Designing a minibinder against a pyridoxamine 5'-phosphate oxidase family protein

The target is a pyridoxamine 5'-phosphate oxidase family protein from Eubacteriales, or possibly one domain of it.

Target sequence: MYLLLNTSYKDNMELNYNVAMEEIFNQLGSKKIMVLATSFEDRVTARNMSCIMMNQKVYFQTDRNFLKSLQMIENPNVALCVDNIQMEGVAKIIGNADDAPEFCELYKKSFRASYDAYTHLINQIIIEVEPTFITLWKYADGHMPFRDFVDCKQNKAYREMYDISK

Starting 70-residue binder: MSEKEKKLEAKAKELIAELAKVGGDPEVKHDAAFMLVQVLDFLYAGEPVTKARADEAISTAEQVIKKNKN

A model of the two together, with the target as the first chain:
Amino acid sequence: MYLLLNTSYKDNMELNYNVAMEEIFNQLGSKKIMVLATSFEDRVTARNMSCIMMNQKVYFQTDRNFLKSLQMIENPNVALCVDNIQMEGVAKIIGNADDAPEFCELYKKSFRASYDAYTHLINQIIIEVEPTFITLWKYADGHMPFRDFVDCKQNKAYREMYDISK
Amino acid sequence: MSEKEKKLEAKAKELIAELAKVGGDPEVKHDAAFMLVQVLDFLYAGEPVTKARADEAISTAEQVIKKNKN
């Protein structure tokens, strides 16, 4: 069961938005396998995707006729997850291989077997995910968990200490 | 590549080819093949492939092939 965040912004430490976003995308690097969650009409599905990060957005390719693609077309709200990063974002089809030479160059360099197998197929599409909200789980000295939050819609970042000793 | 890695590469390629030949749901076949292609991505990048990742990719592919072989 997911609990609603019951904290006041007055109690959180403000962070520099650009620094927080840079930290997250430095951790992601130029390539990463991430879990993508998609949904439509209460059906949620998830799977690993081979992702390229460019310009603080996340990109991957798929087939326009797959369930994940049909879900993203009907509901562009998605989640991406890896390690301690939880990302919400908006998915958009930006074209196919012919429309995105920078993506293809990076994808070929990063995921050569996947590039060779799938990039030139007739139904191939490229998805751009623009982040809207990111949670980064961290631990302080003594193993106390806390979270950094980045609200990409408001260009705000803040830190919350999660205290389970109470 | 080590001899173990060459054997894994050959097995992944064999199963990818078999997945292409069986019937069934195209997305299920793709997802199984993609796990094997990701193993190849790690091998060609010179990155380690854990036993768990390799076993899951192989087992998933073999299950899909068995279910859809006529």
């Amino acid at each position: 069961m997911y609990l609603l965040l019951n904290t006041s912004y007055k109690d959180n430490m403000e962070l520099n938005y650009n620094v927080a976003m840079e930290e997250i995308f430095n951790q992601l690097g130029s390539k990463k396998i991430m879990v993508l969650a998609t949904s439509f009409e209460d059906r949620v599905t998830a799977r690993n995707m081979s992702c390229i990060m460019m310009n603080q957005k996340v990109y991957f390719q798929t087939d326009r006729n797959f369930l994940k693609s049909l879900q993203m077309i009907e509901n562009p709200n998605v989640a991406l997850c890896v390690d301690n990063i939880q990302m919400e974002g908006v998915a958009k089809i930006i074209g196919n291989a012919d429309d995105a030479p920078e993506f293809c160059e990076l994808y070929k360099k990063s995921f050569r077997a996947s590039y060779d197998a799938y990039t030139h197929l007739i139904n191939q599409i490229i998805i751009e995910v623009e982040p809207t909200f990111i949670t980064l789980w961290k631990y302080a000295d003594g193993h106390m968990p806390f979270r950094d939050f980045v609200d990409c819609k408001q260009n705000k970042a803040y830190r919350e200490m999660y205290d389970i000793s109470k | 590549m080590s001899e173990k890695e060459k054997k894994l590469e050959a097995k992944a390629k064999e199963l990818i080819a078999e997945l292409a030949k069986v019937g069934g749901d195209p997305e299920v076949k793709h997802d199984a093949a993609f796990m094997l292609v990701q193993v190849l991505d790690f091998l060609y990048a010179g990155e380690p492939v854990t036993k768990a990742r390799a076993d899951e990719a192989i087992s998933t592919a073999e299950q899909v092939i068995k279910k859809n072989k006529n």

The target's site combines strand residues (Lys31, Ile33, Asn48, Met49, Ser50), helical residues (Leu67, Lys68, Arg112, Ala113, Ser114, Ala117, Tyr118) and the loop residues Phe66 and Phe111. The binder lays its second helix across this surface. Every structure and every effect on binding described here comes from computation, with nothing measured. Mutations are always in the binder, and each mutant is built on and compared with the current lead, initially the starting design.

What happens with Pro26 to Arg, Asp31 to Met and Phe34 to Leu?

Prediction: The mutant is expected to be a much weaker binder, and cannot be placed reliably on the target. In the lead, these second-helix residues respectively graze the target's Phe66, form a salt bridge with its Lys68 and rest against its Tyr118. Methionine removes a charge and leucine an aromatic ring, but their effects cannot be separated from the arginine's.

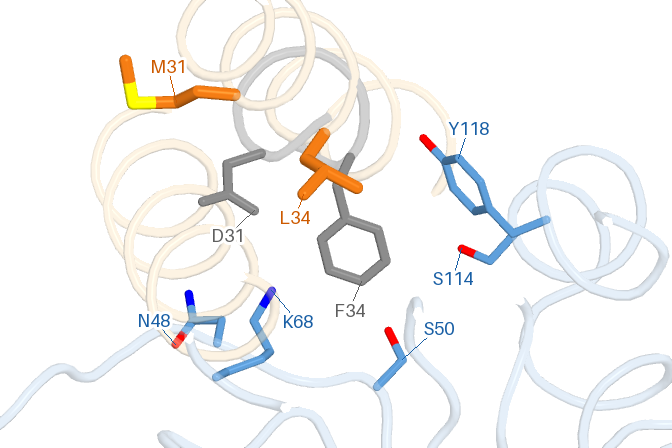
Phe34 to Leu and Asp31 to Met, overlaid on the earlier pose near target Lys68 and Tyr118, with old side chains gray, new ones orange and target residues blue. Here and below, any dashes link polar atoms that lie close in one sampled model; the text counts only contacts that most of the models share.

What does Glu47 to Ile do?

Prediction: Predicted affinity falls sharply. Glu47, in the loop after the second helix, forms a salt bridge with the target's Lys31, which isoleucine only brushes. A hydrocarbon side chain cannot pair with lysine's positive charge, so the lost bridge is the likely cause.

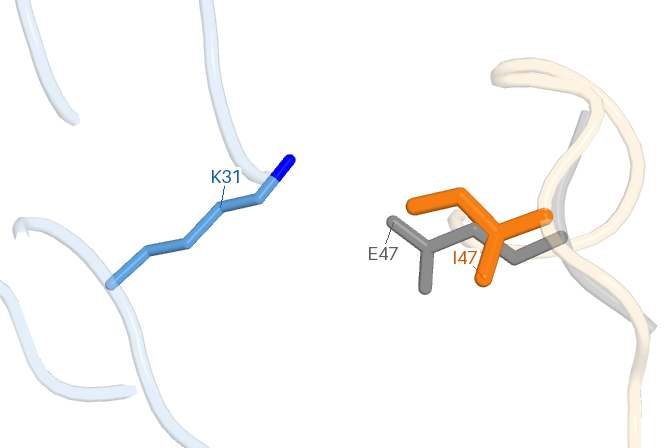
Glu47 to Ile beside target Lys31.

How does Met35 to Arg fare?

Prediction: It is predicted to stabilize the complex, and the mutant becomes the current lead. Neither side chain at this second-helix position keeps steady contact with the target, so the contacts do not explain the gain. The binder's Glu27 and Asp31 even lose their salt bridges to the target's Lys68, suggesting that those pairings are dispensable.

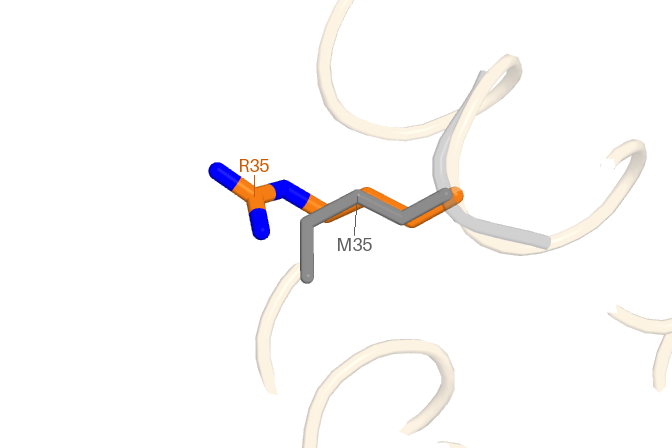
Met35 to Arg, with no target residue close enough to draw.

What about Glu27 to Asp, Phe42 to Met and Ala45 to Asp together?

Prediction: Predicted affinity is much lower. Near the start of the second helix, Glu27 lies against the target's Phe66 and Leu67 and hydrogen-bonds to the Leu67 backbone; the shorter aspartate only skims Phe66. Met42 preserves the contact with the target's Ile33. Asp45 gains a salt bridge to the target's Lys31, but the binder's Glu47 loses its own, and its Asp41 loses a hydrogen bond to the target's Ser114. A new salt bridge may simply displace an existing one.

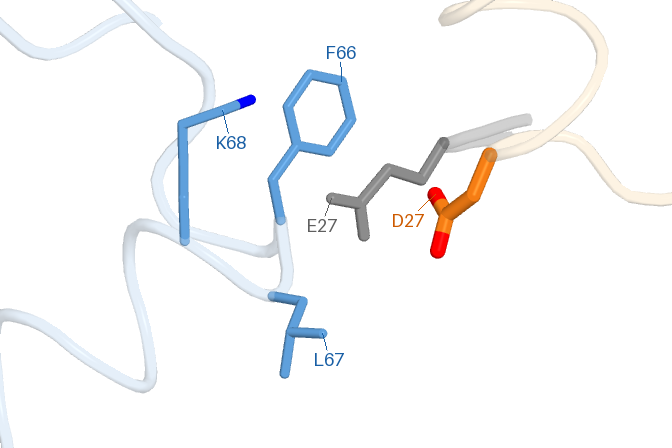
Glu27 to Asp beside target Phe66, Leu67 and Lys68.

What is the effect of Ala45 to Gly?

Prediction: This mutant is a far poorer predicted binder. Ala45, at the end of the second helix, makes only a glancing contact with the target's Lys31, and glycine makes no steady one. That seems too little to explain the drop. Glycine's flexibility may loosen the helix end leading to the binder's Glu47.

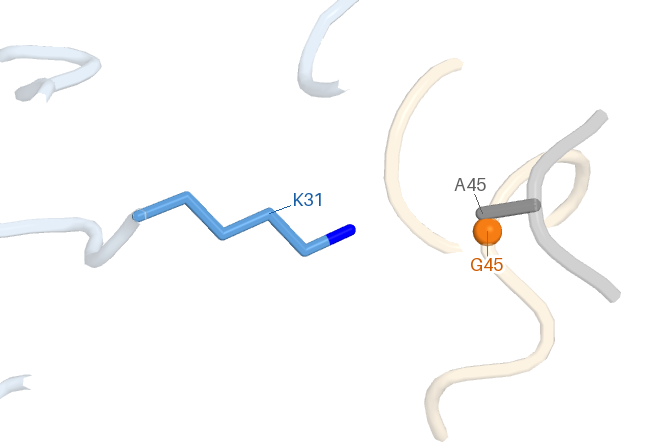
Ala45 to Gly near target Lys31.

How do Ala33 to Ser and Phe34 to Tyr perform?

Prediction: Predicted affinity rises, and both mutations join the current lead. Midway along the second helix, Ser33 grazes the target's Tyr118 as alanine did. Phe34 had only light contacts in the preceding lead, whereas Tyr34 hydrogen-bonds to the side chain and backbone of the target's Ser50, and through its own backbone to Tyr118. The binder's Val37 also gains contact with the target's Ala117, while its Gln38 trades a hydrogen bond to Ser50 for packing against the target's Ile33. A hydroxyl that reaches the polar strand plausibly helps, although neither mutation is tested alone.

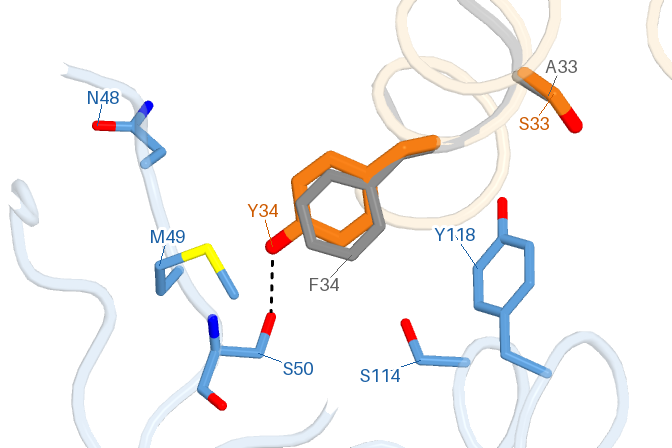
Phe34 to Tyr and Ala33 to Ser, with target Asn48, Met49, Ser50, Ser114 and Tyr118.

What follows from Val37 to Leu and Tyr44 to Glu?

Prediction: The pair is predicted to destabilize the complex greatly. On the second helix, Val37 nestles among the target's Ala113, Ser114, Ala117 and Tyr118; leucine keeps all but Ser114. Tyr44 covers the target's Ala113, while glutamate lies against its Arg112 without forming a salt bridge. The binder's Tyr34 gains contact with the target's Asn48, but extra bulk at 37, the lost ring at 44, or both may spoil the fit.

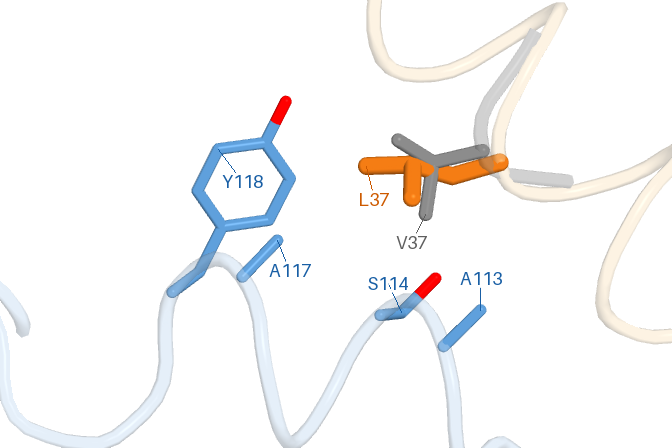
Val37 to Leu among target Ala113, Ser114, Ala117 and Tyr118.

What do Ala45 to Ser, Thr50 to Ser and Ile58 to Val do?

Prediction: The mutant is expected to be a weaker binder. Ser45 brushes the target's Lys31 just as alanine does, and neither loop position 50 nor third-helix position 58 steadily touches the target, before or after. The binder's Val37 slips away from the target's Ala117. Serine favors helices less than alanine, which could matter at 45, but the contacts leave the cause open.

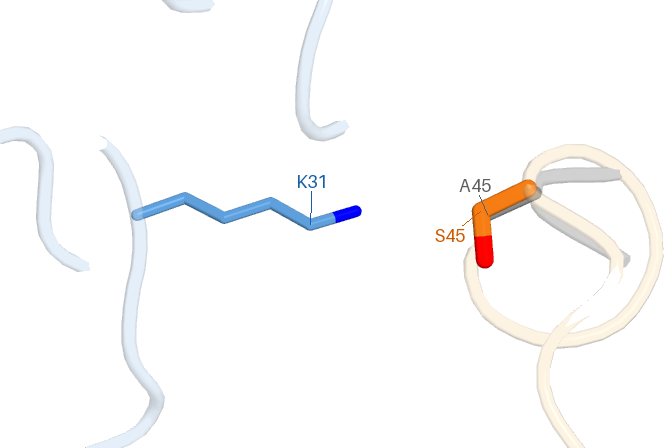
Ala45 to Ser near target Lys31.

How does the binder respond to Tyr34 to Met, Pro48 to Lys and Ser59 to Glu?

Prediction: Predicted affinity falls steeply. Met34 keeps the backbone hydrogen bond to the target's Tyr118 and leans on that residue but, lacking a hydroxyl, gives up the bonds to the target's Ser50. The binder's Gln38 bonds to Ser50 again, and its Val37 loses the target's Ala117. Loop position 48 and third-helix position 59 make no steady target contact either way, which points toward the missing tyrosine.

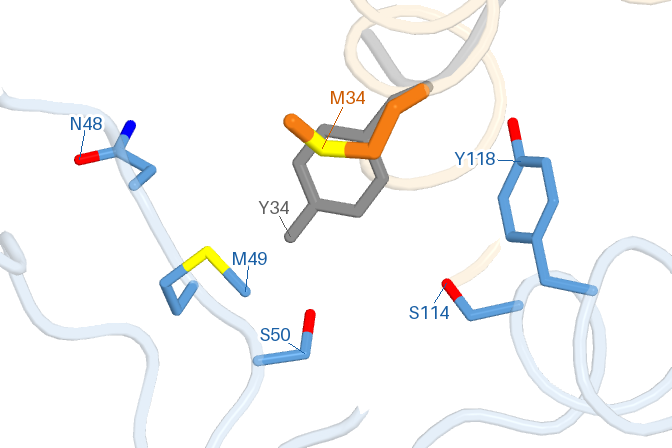
Tyr34 to Met, with target Asn48, Met49, Ser50, Ser114 and Tyr118.

What about Tyr34 to Leu with Asp41 to Val?

Prediction: The result is a much poorer predicted binder, with no dependable placement on the target. In the lead, Asp41 on the second helix hydrogen-bonds to the backbone of the target's Arg112, Ala113 and Ser114, and to the Ser114 side chain. A carboxylate suits such a cluster of donors, whose bonds valine's side chain cannot accept. Leucine likewise cannot replace the Tyr34 hydroxyl at the target's Ser50, so either loss could be responsible.

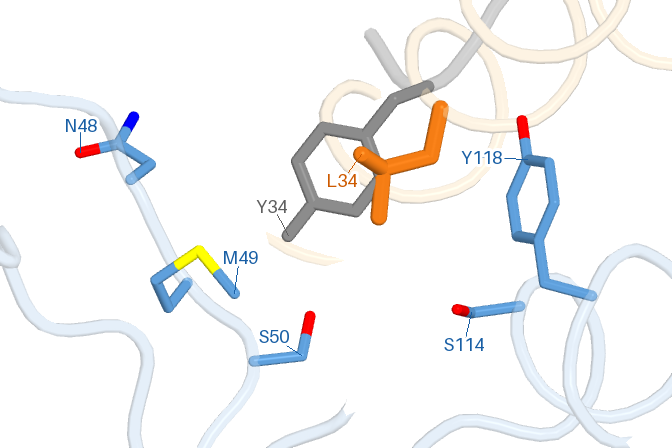
Tyr34 to Leu, with target Asn48, Met49, Ser50, Ser114 and Tyr118.

What comes of Tyr34 to Gln, Ala45 to Arg and Glu47 to Val?

Prediction: Predicted affinity is far lower, and the model finds no convincing arrangement for the complex. Glutamine can form hydrogen bonds but lacks tyrosine's ring and reach toward the target's Ser50. The other mutations put a positive charge near the target's Lys31 and remove its acidic partner. All three are plausible liabilities.

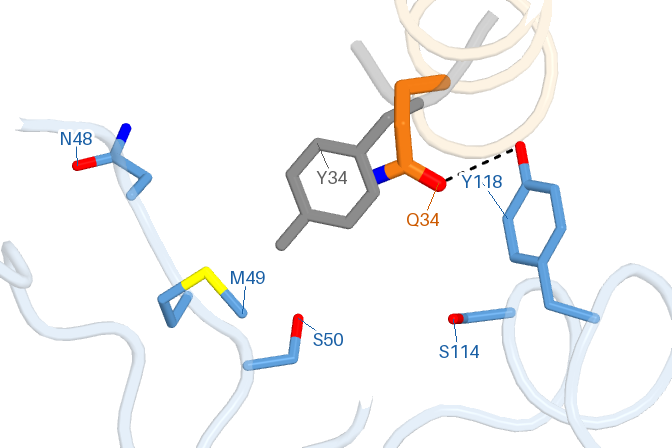
Tyr34 to Gln, with target Asn48, Met49, Ser50, Ser114 and Tyr118.

How do Leu36 to Ala, Ser59 to Glu and Lys69 to Gln fare?

Prediction: The mutant is expected to be a stronger binder and becomes the current lead. These positions lie in the second helix, third helix and tail, respectively, and none steadily contacts the target before or after, so the interface offers no explanation. Glu59 is evidently acceptable here, making it a less likely culprit in the earlier Met34 mutant.

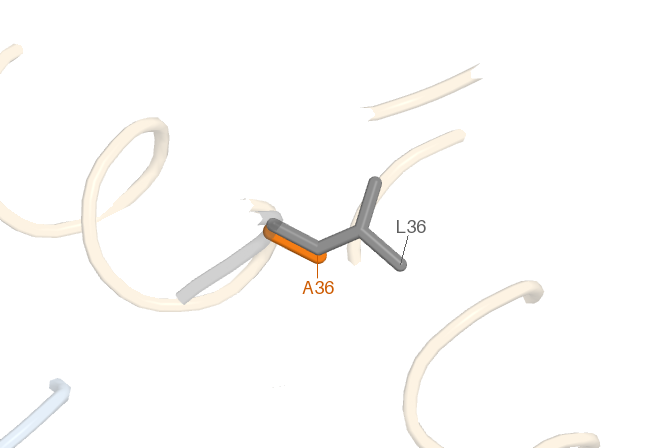
Leu36 to Ala, with no target residue within drawing range.

What does Pro48 to Lys do alone?

Prediction: Predicted affinity is essentially unchanged, and the lead keeps its proline. Neither residue at this loop position holds a contact with the target. With Lys48 and Glu59 both tolerated, the loss of Tyr34 is the best explanation for the Met34 mutant's decline.

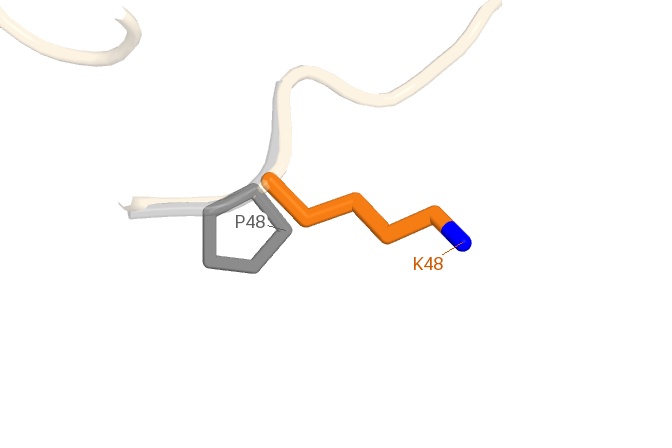
Pro48 to Lys, with no target residue near enough to show.

What is the effect of Glu5 to Asp and Ile58 to Val?

Prediction: The mutant is about as good a predicted binder as the lead, which is retained. These conservative changes shorten side chains in the first and third helices, with no steady target contact before or after. The tolerance of Val58 suggests that Ser45 or Ser50 in the binder accounts for the earlier decline of the mutant carrying all three.

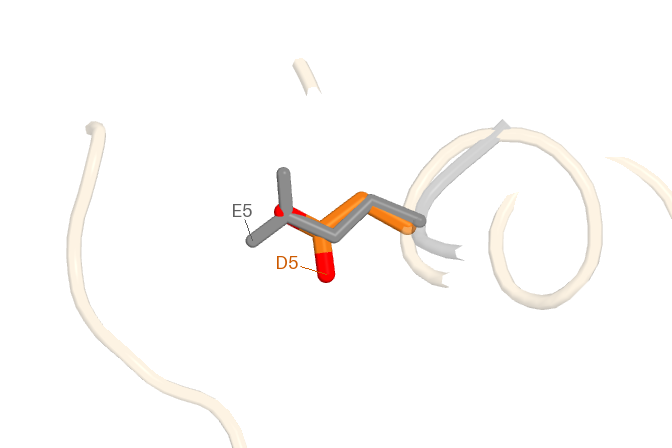
Glu5 to Asp, with no target residue close enough to draw.

What happens with Glu27 to Asn and Ala45 to Gly?

Prediction: These mutations are predicted to destabilize the complex severely, leaving its geometry uncertain. Asparagine is shorter than Glu27 and uncharged, so it may miss the hydrogen bond to the target's Leu67 backbone and the contact with its Phe66. However, Gly45, near the target's Lys31, is very costly alone, so this mutant says little about position 27.

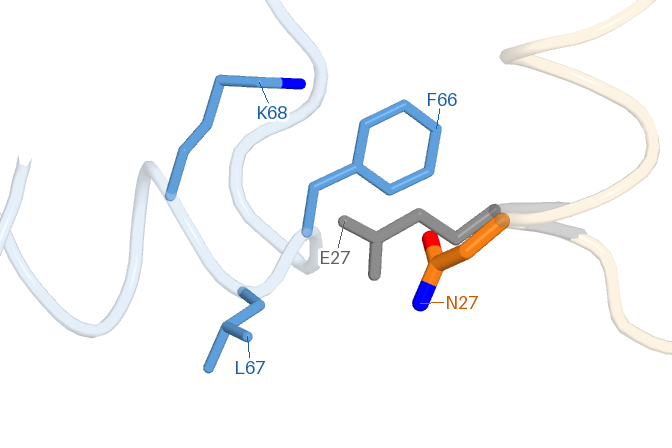
Glu27 to Asn, overlaid on the earlier pose beside target Phe66, Leu67 and Lys68.

How do Val37 to Leu, Asp41 to Met and Arg53 to Asn perform?

Prediction: Predicted affinity drops a long way, and no trustworthy binding position emerges. Methionine cannot reproduce the Asp41 hydrogen bonds to the target's Arg112, Ala113 and Ser114, and Leu37 adds bulk against the same stretch. Arg53, in the third helix, only grazes the target's Ile33 in the lead, making it the least obvious suspect.

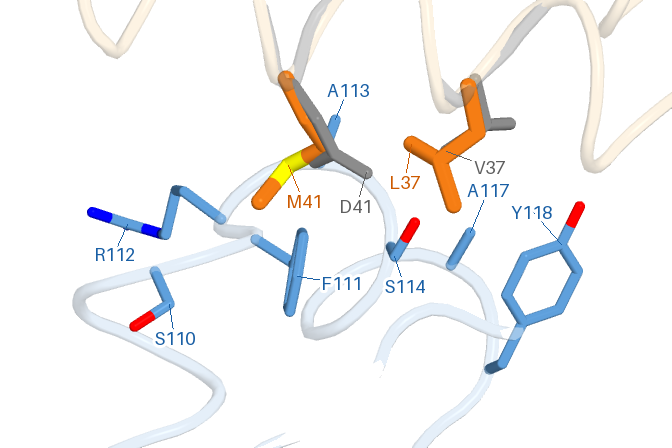
Asp41 to Met and Val37 to Leu, overlaid on the earlier pose near target Phe111, Arg112, Ala113, Ser114, Ala117 and Tyr118.

What about Glu27 to Ile, Asp41 to Asn and Glu47 to Ser?

Prediction: The mutant is expected to be a far weaker binder, and its placement is unresolved. It removes the acids facing the target's Leu67 backbone, its Arg112 to Ser114 stretch and its Lys31. Asparagine resembles aspartate in shape, but replaces an accepting oxygen with a donor group, probably a poor match for backbone NH groups. Its own share of the loss is unknown.

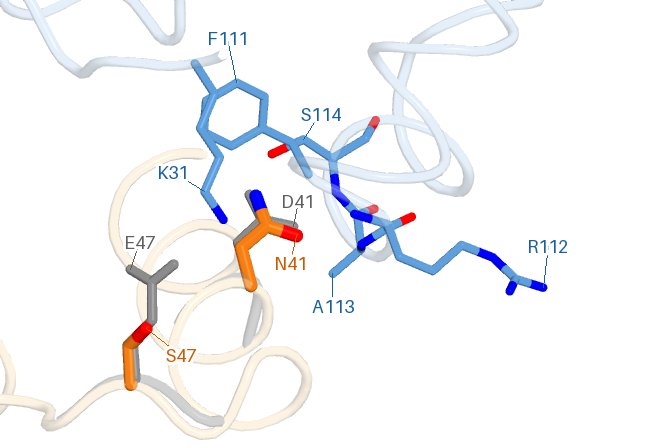
Asp41 to Asn and Glu47 to Ser, overlaid on the earlier pose with target Lys31, Phe111, Arg112, Ala113 and Ser114.

What do Lys7 to Glu, Ile58 to Val and Thr60 to Ala do?

Prediction: Predicted affinity is higher, and this mutant becomes the current lead. Position 7 in the first helix and positions 58 and 60 in the third have no steady target contacts, old or new. The binder's Ser33 loses a hydrogen bond it makes to the target's Tyr118 in the preceding lead, and its Val37 loses contact with the target's Ala117. The contacts do not account for the improvement.

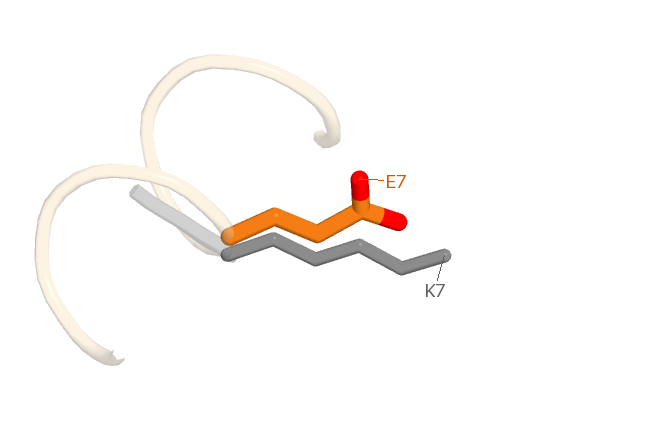
Lys7 to Glu, with no target residue within drawing range.

This last lead is the best design overall, a far better predicted binder than the start, with a confidently modelled interface. It carries Lys7 to Glu, Ala33 to Ser, Phe34 to Tyr, Met35 to Arg, Leu36 to Ala, Ile58 to Val, Ser59 to Glu, Thr60 to Ala and Lys69 to Gln.

Final sequence: MSEKEKELEAKAKELIAELAKVGGDPEVKHDASYRAVQVLDFLYAGEPVTKARADEAVEAAEQVIKKNQN

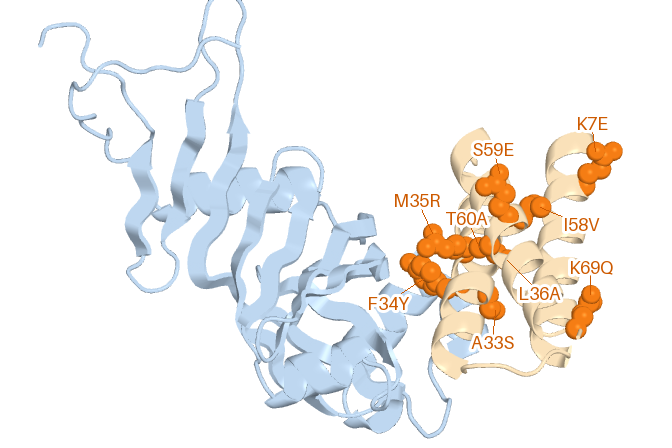
The final complex, with the target pale blue, the binder pale orange and side chains that differ from the start as orange spheres.

The predictions favor a binder whose second helix and following loop offer precisely placed polar groups: Tyr34 for the target's Ser50, Asp41 for the backbone from Arg112 to Ser114, Glu47 for Lys31, and Glu27 for the Leu67 backbone. Around these, the binder's compact Val37 fits against the target's Ala113, Ser114 and Tyr118, its Leu40 and Tyr44 cover Ala113, its Gln38 and Phe42 meet Ile33, and its His30 lies against Phe66 and Tyr118.

The clearest things to avoid in the binder are a hydrophobic residue in place of Glu47 and glycine in place of Ala45. Replacing Tyr34 or Asp41, shortening Glu27 and enlarging Val37 also look unfavorable, although these changes appear only in combinations. Salt bridges to the target's Lys68 seem optional. With the main contacts preserved, mutations away from the interface can raise predicted affinity further, for reasons the contacts do not reveal.